Antibody recognition of a stress-response A/B barrel protein

A surface rich in alanine and proline offers a binder few large side chains to grip. This site on the stress-response A/B barrel domain-containing protein from Microbacteriaceae posed that problem: small residues ran from a helical stretch into a loop, with charged residues on either side.

Target sequence: MAVRHIVSWKMNGETAEVRAHQATEIAEALRALPATVPGILALDVHLNELNAEANWDLVLVSDHADQAALDVYATHPDHLEVVALVKERSAGRAGVDFEV

The binder was an antibody Fv, with its heavy chain (HC) and light chain (LC) each numbered sequentially.

Starting sequences: VH: DVQLQESGPSLVKPSQTLSLTCSVTGDSSKASAISWIRKFPGNRLEYMGYVIYSGKTGYNPSLKSRISITRDTSKNQYYLDLNSVTTEDTATYYCANPNLEYWGQGTLVTVSA VL: DIVLTQSPATLSVTPGNSVSLSCRASQSISSNLHWYQQKSHESPRLLIKATSYLESGIPSRFSGSGSGTDFTLSINSVETEDFGMYFCQQYESKIKTFGGGTKLEIK

The two are predicted to dock like this:
């Protein structure tokens, strides 16, 4: 059973312009992961475009072949580099994983 | 969607540097990294290497002393340089996105005296 | 480096019959294997990703199976449009490798 991994982040920048830049940096880093991280079936990143006062700043949607593939992703050194980038820029994280 | 296109010379002399460009149009978010692959006469495919958004690269060890892959973020262009070519480097050269789902049309490069 | 060995090198089939193509890895690659089709004068076309996941737009007569070191691409009821080269490709490592290909030709 494939697993869909969805994570949203809230950026910690003081202005909307800084938060948009932070979100763009993280999106670019996430989108490169399929080049070096095995087990990713699909990976999409979307920046928030509407309702900024109510919404968070970006979302990752990735599909993995199974839970083991998601575990490889979660612990992969290249992914951990992105986690560090996010930690410096994030004010919040929300994740949902489910089988598809 | 994303479109990838290779460009560069079709004929290169031995000992010269082969230089190719991969141009990305359309949804450039699908090209945060680019790989180069070549297909030899006789249908053998060889992965050459990649560059990611940060400029970090990985190269096939068989090419490591001769290959350079770079990017220009302002132009959405990616470059392949292969030094000191021989006739054995004659191949069709492709660029592709990170998961090798989208490939360019390929460009044939002949290395000949 | 991870060596992928495809067999047979050439496979002749009458349209309507089913075939299986083999790809064997020199070491375990889990399920990190893609299958590509390449017709004359075209770029490789991704058929199946991660061993068994059919790419969007690919006919359901294509399927993949295996894990570890032994992988199979199956084509149920081959059609004339299916002839061409088939390659497997591992992405367990950052430096990808491809199999030598199987030529599928119509008998």
């Amino acid at each position: 059973m494939a697993v869909r991994h969805i994570v949203s982040w809230k950026m910690n920048g003081e202005t909307a312009e800084v938060r948009a830049h932070q979100a763009t940096e993280i999106a670019e880093a996430l989108r490169a992961l399929p080049a070096t991280v095995p087990g990713i079936l699909a990976l999409d990143v979307h920046l928030n475009e509407l309702n900024a006062e109510a919404n968070w700043d970006l979302v990752l949607v990735s599909d993995h072949a199974d839970q083991a593939a998601l575990d490889v992703y979660a612990t992969h050194p290249d992914h951990l580099e992105v986690v560090a980038l996010v930690k410096e820029r994030s004010a919040g994280r929300a994740g949902v994983d489910f089988e598809v | 969607d994303v479109q990838l296109q290779e460009s560069g010379p079709s004929l290169v002399k031995p000992s010269q540097t082969l230089s190719l460009t991969c141009s990305v149009t359309g949804d450039s978010s699908k090209a945060s990294a680019i790989s180069w692959i070549r297909k030899f006469p006789g249908n053998r495919l060889e992965y050459m290497g990649y560059v990611i958004y940060s400029g970090k690269t990985g190269y096939n060890p068989s090419l490591k002393s001769r290959i350079s892959i770079t990017r220009d973020t302002s132009k959405n262009q990616y470059y392949l340089d292969l030094n000191s070519v021989t006739t054995e480097d004659t191949a069709t050269y492709y660029c592709a996105n990170p998961n090798l789902e989208y490939w360019g049309q390929g460009t044939l490069v002949t290395v000949s005296a | 480096d991870i060596v992928l060995t495809q067999s047979p090198a050439t496979l002749s089939v009458t349209p309507g019959n089913s075939v299986s193509l083999s790809c064997r890895a020199s070491q375990s690659i889990s399920s990190n294997l893609h299958w590509y089709q390449q017709k004359s004068h075209e770029s490789p076309r991704l058929l199946i990703k991660a061993t068994s996941y059919l790419e969007s737009g690919i006919p359901s007569r294509f399927s993949g199976s295996g894990s570890g070191t032994d992988f199979t691409l199956s084509i149920n009821s081959v059609e004339t449009e299916d002839f061409g080269m088939y390659f497997c490709q591992q992405y367990e490592s950052k430096i990808k490798t491809f199999g030598g290909g199987t030529k599928l030709e119509i008998k």

At the start, HC loops lay over target E28 to T36 and LC loops covered target A35 to L41, with salt bridges around the edge. All structures and binding outcomes described here came from computational prediction, and none was measured. Each design was made from the running best and compared with it.

Design 1. HC Y53Q+P98I with LC K49R+Y53S appeared highly unfavorable to predicted binding. HC Y53 had rested against target E28, A29 and A32, and HC P98 against P34 and A35, while LC K49 and Y53 had hydrogen-bonded to the target backbone at L41 and A65, respectively. The variant could not be placed reliably, so the cost of removing aromatic surface was only a possible explanation.

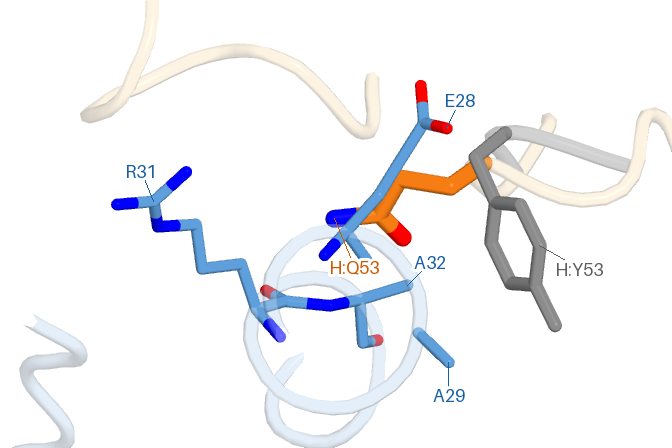
HC Y53Q overlaid on the earlier pose, with the old side chain gray, the new one orange and target E28, A29, R31 and A32 blue. In every panel, a dashed line is a polar contact in that particular model; only those that persist from model to model count as bonds in the text.

Design 2. Introducing HC I52A+P98Y with LC Y53S+Y91L sharply decreased predicted affinity. HC I52 had touched target A32 and LC Y91 had covered target P38. Both became smaller, as did LC Y53, while a bulky ring replaced the CDR-H3 proline. No dependable pose emerged to show which change mattered.

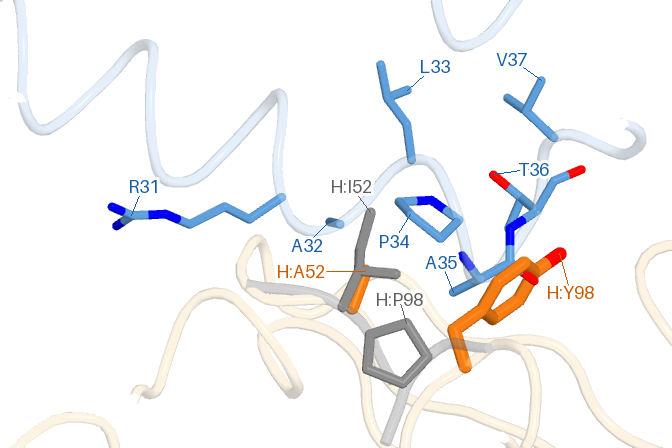
HC I52A+P98Y overlaid on the earlier pose, beside target R31 through V37.

Design 3. For HC S32T+Y53N+K56E, the computed verdict was strong destabilization of binding. HC S32 and Y53 had lain along the target helix around A32, and HC K56 had formed a salt bridge with target E81. Reversing that charge could have caused repulsion, but the variant's placement was too uncertain to tell.

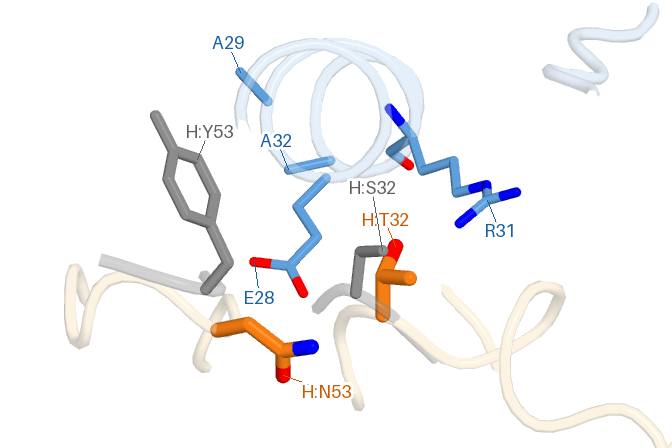
HC S32T+Y53N beside target E28, A29, R31 and A32.

Design 4. When HC I52M+Y53R and LC K96Y were introduced, the prediction was severe impairment. The HC substitutions changed CDR-H2 residues that met target A32, and the LC substitution replaced a lysine hydrogen-bonded to the backbone of target A35. No credible arrangement was found for this complex either, and the starting design remained the running best.

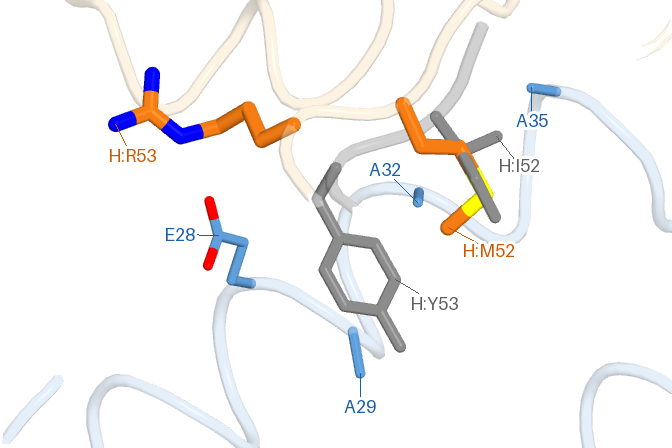
HC I52M+Y53R overlaid on the earlier pose, near target E28, A29, A32 and A35.

Design 5. HC Y53W with LC Y91H+S93E seemed favorable to modelled binding and became the running best. The tryptophan lay against target E28 and A29. In CDR-L3, H91 kept the tyrosine's contact with target P38, reached T36 and added a hydrogen bond to the A35 backbone. LC position 93 made no lasting contact before or after. The new bond or the broader indole might have helped, but neither was tested alone.

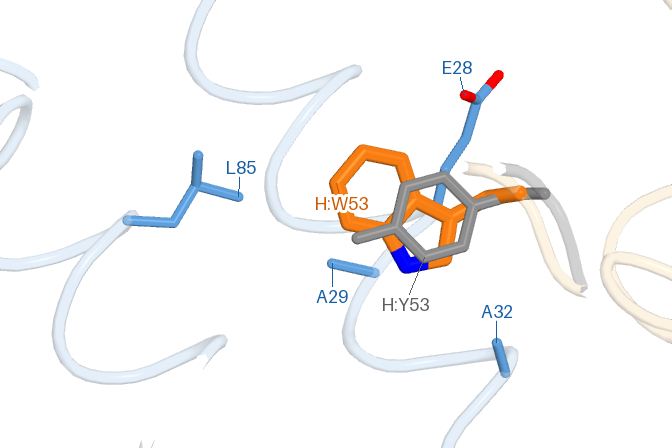
HC Y53W with target E28, A29, A32 and L85.

Design 6. Introducing HC S32V with LC E92D+K96G greatly lowered expected affinity. Valine spread from target R31 onto E28 and A32, and LC D92, like the glutamate, only grazed target P38. Glycine gave up the hydrogen bond to target A35, and LC H91 lost its packing against target T36 and P38. The losses in CDR-L3 plausibly outweighed the added HC contact.

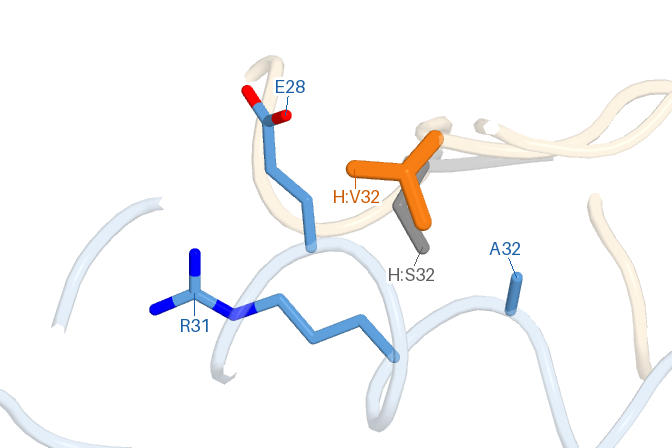
HC S32V beside target E28, R31 and A32.

Design 7. The single substitution HC S32H was predicted to destabilize binding. Histidine kept the serine's contact with target R31 and also reached E28, so the contacts alone did not explain the decline. This CDR-H1 position may have had little room for a ring so close to the helix.

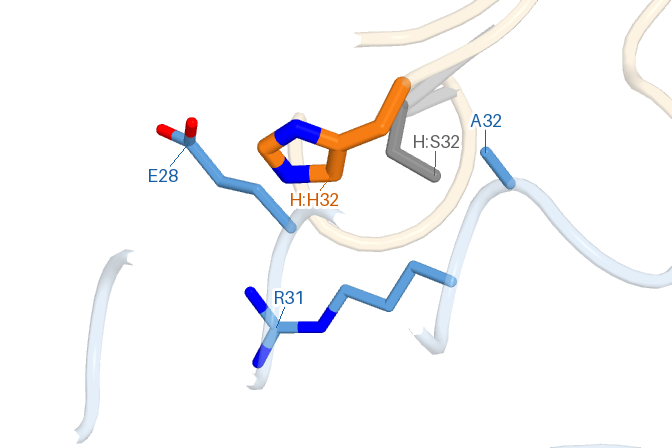
HC S32H beside target E28, R31 and A32.

Design 8. With LC Y53F introduced, the computed verdict was essentially no change. This CDR-L2 ring still lay against target A2, L41 and A65, although removal of the hydroxyl ended its hydrogen bond to the A65 backbone. Such a bond may earn little when water can serve both partners. Tyrosine was retained.

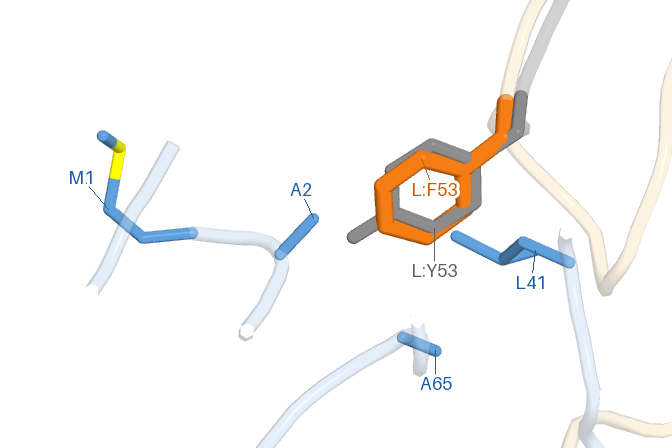
LC Y53F among target M1, A2, L41 and A65.

Design 9. LC K96R, placed in the running best, appeared favorable to predicted binding and was carried forward. Lysine had hydrogen-bonded to the backbone of target A35, whereas arginine engaged both P34 and A35. Its flat guanidinium group can donate to neighboring carbonyl oxygens at once, a likely advantage near the end of a helical stretch.

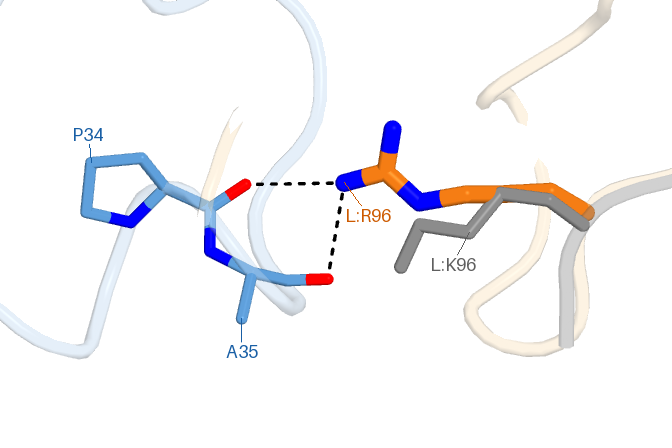
LC K96R with target P34 and A35.

Design 10. Introducing LC Y53F into the new running best left predicted affinity about the same. Here the tyrosine had bonded to the target backbone at both A2 and A65. Phenylalanine lost those bonds but kept the packing against A2, L41 and A65, again suggesting that the ring mattered more than its hydroxyl. The substitution was not kept.

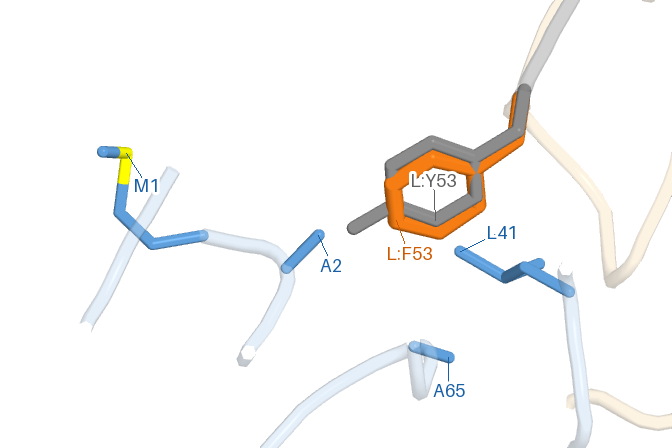
LC Y53F beside target M1, A2, L41 and A65.

Design 11. For LC R96P, the modelled verdict was strong destabilization of binding. Proline has no hydrogen-bond donor, and the bonds to target P34 and A35 disappeared. HC W53 also lost contact with target A32, while LC H91 gained contact with A35. The missing bonds were the likeliest cause, perhaps compounded by proline's constraint on the loop.

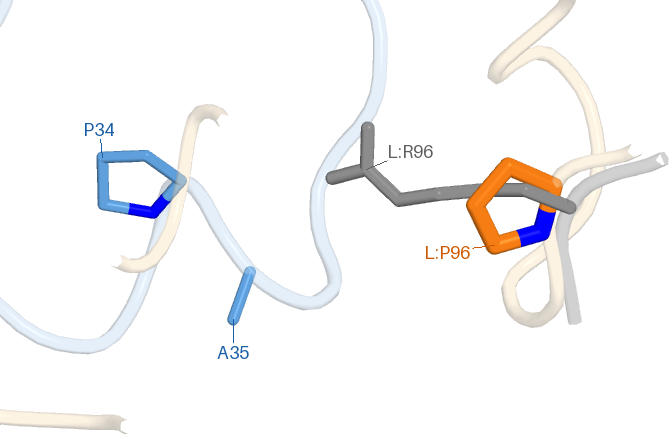
LC R96P with target P34 and A35.

Design 12. When LC R96Y was introduced, predicted binding was severely impaired. Tyrosine bonded to the backbone of target A35 but not P34. Elsewhere, LC H91 parted from target T36, and LC Y53 lost its bond to target A2. A rigid, neutral ring apparently could not stand in for a flexible cation without disturbing other contacts, so arginine stayed.

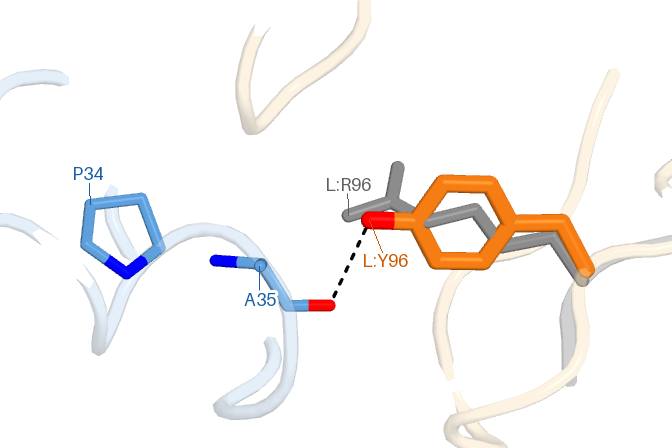
LC R96Y with target P34 and A35.

Design 13. HC A33V+Y50L+I52M with LC Y53L seemed highly unfavorable to computed binding. HC V33 and M52 still met target A32, with valine also reaching A35, and HC N99 gained a bond to the target I40 backbone. However, HC L50 lost target T36, LC L53 retained only target L41, and HC S32 and W53 lost helix contacts. Replacing flat rings with leucines may have cost too much packing, though no substitution was isolated.

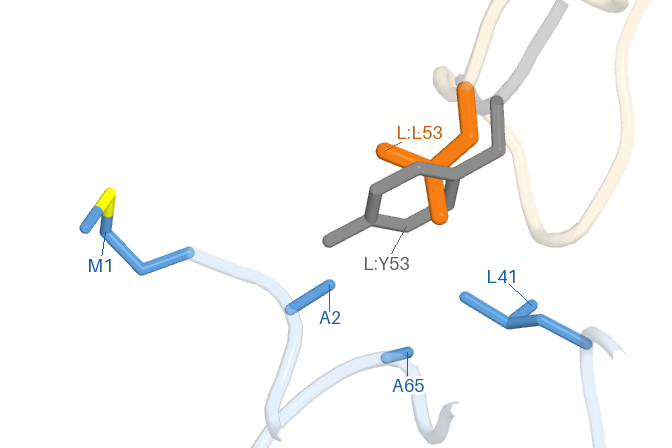
LC Y53L among target M1, A2, L41 and A65.

Design 14. Introducing HC I34M+S54R+G55N+N99L increased predicted affinity, and all four substitutions were carried forward. In CDR-H3, N99 had only brushed target P34 and L41, whereas leucine settled against P34. HC W53 gained target E81, although it and HC S32 lost A32. HC M34 and N55 made no persistent contact, and HC R54 sat near the like charge of target R89. Nonpolar packing against proline was a plausible benefit, but the credit belonged to the set.

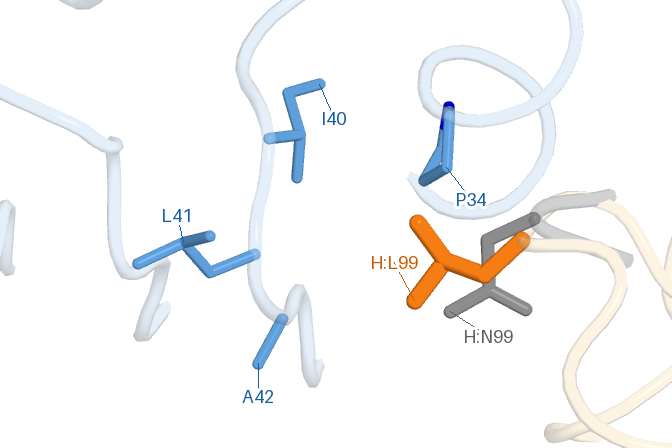
HC N99L near target P34, I40, L41 and A42.

Design 15. HC S29T was computed to be about neutral for binding and was not adopted. Serine and threonine both rested against target R31, so the extra methyl group in CDR-H1 appeared to be tolerated without adding anything useful.

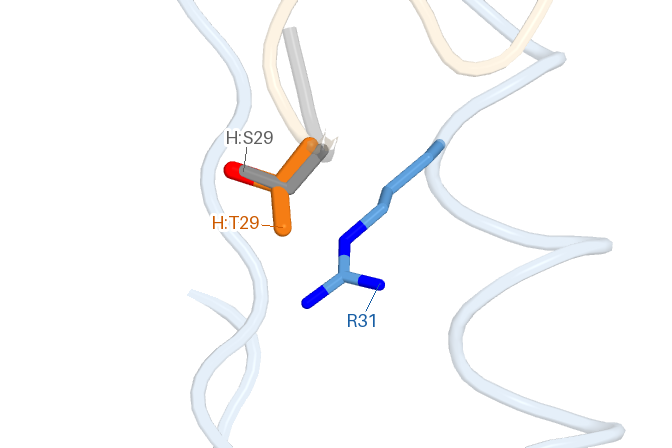
HC S29T beside target R31.

Design 16. With HC P98I introduced, the predicted verdict was impairment. Isoleucine still met target P34 and A35, and HC Y50, HC W53 and LC H91 gained contacts. In CDR-H1, however, S29 parted from target R31, S32 lost its hydrogen bond to that residue's backbone, and A33 left target A32. Proline may have set a CDR-H3 shape that let the neighboring loop seat properly.

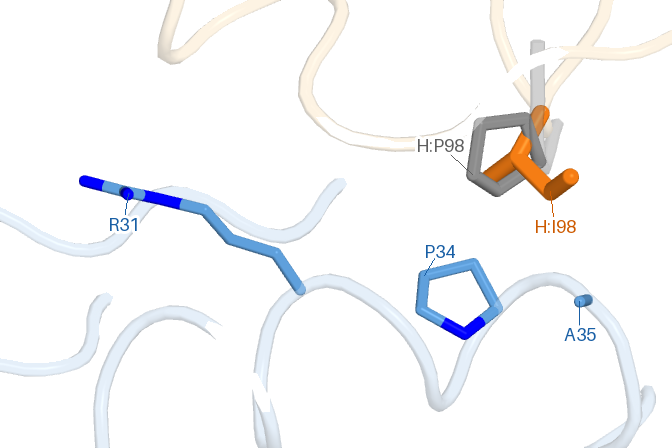
HC P98I with target R31, P34 and A35.

Design 17. HC A33F with LC N32S+H91Y+K94S appeared highly unfavorable to modelled binding. The LC substitutions removed, respectively, the hydrogen bond to target G39, the hydrogen bond to A35 and the salt bridge with D78. HC F33 spread over target E28, R31 and A32, and HC R54 paired with target E81, but HC S29 and S32 lost interactions with R31. The gains presumably could not repay the lost polar contacts.

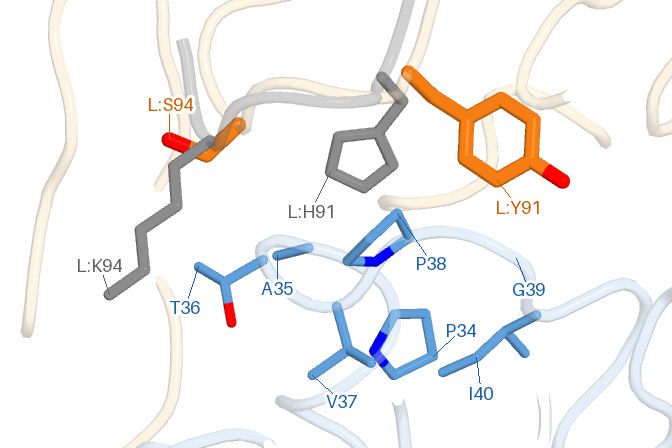
LC H91Y+K94S beside target P34 through I40.

The overall best was design 14, which was predicted to bind far better than the start and had a confidently modelled interface. It carried HC I34M+Y53W+S54R+G55N+N99L and LC Y91H+S93E+K96R.

Final sequences: VH: DVQLQESGPSLVKPSQTLSLTCSVTGDSSKASAMSWIRKFPGNRLEYMGYVIWRNKTGYNPSLKSRISITRDTSKNQYYLDLNSVTTEDTATYYCANPLLEYWGQGTLVTVSA VL: DIVLTQSPATLSVTPGNSVSLSCRASQSISSNLHWYQQKSHESPRLLIKATSYLESGIPSRFSGSGSGTDFTLSINSVETEDFGMYFCQQHEEKIRTFGGGTKLEIK

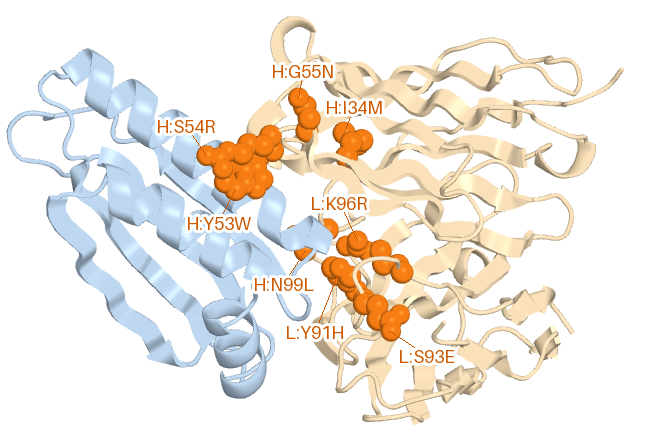
The final complex, with the target pale blue, the binder pale orange and side chains that differ from the start as orange spheres.

The predictions favored a binder that offered hydrogen bonds to the target backbone from P34 to L41. Arginine at LC 96 had the clearest support, as the only substitution to improve predicted binding alone, and it was accompanied by LC H91, N32 and K49. Around these, the favored design placed an aromatic ring at LC 53, where tyrosine and phenylalanine served alike, HC W53 against the target helices, HC Y50 against target T36, and nonpolar HC P98 and L99 against target P34. Small residues at HC 32 and 33 lay close to the helix. Salt bridges joined HC K30, K56 and R71 and LC K94 to target D44, E81, E28 and D78, respectively, though none was tested separately.

The predictions disfavored proline or tyrosine at LC 96, histidine at HC 32 and isoleucine at HC 98. Less directly, they disfavored combinations that stripped away aromatic rings or polar anchors, even where larger side chains added contact elsewhere.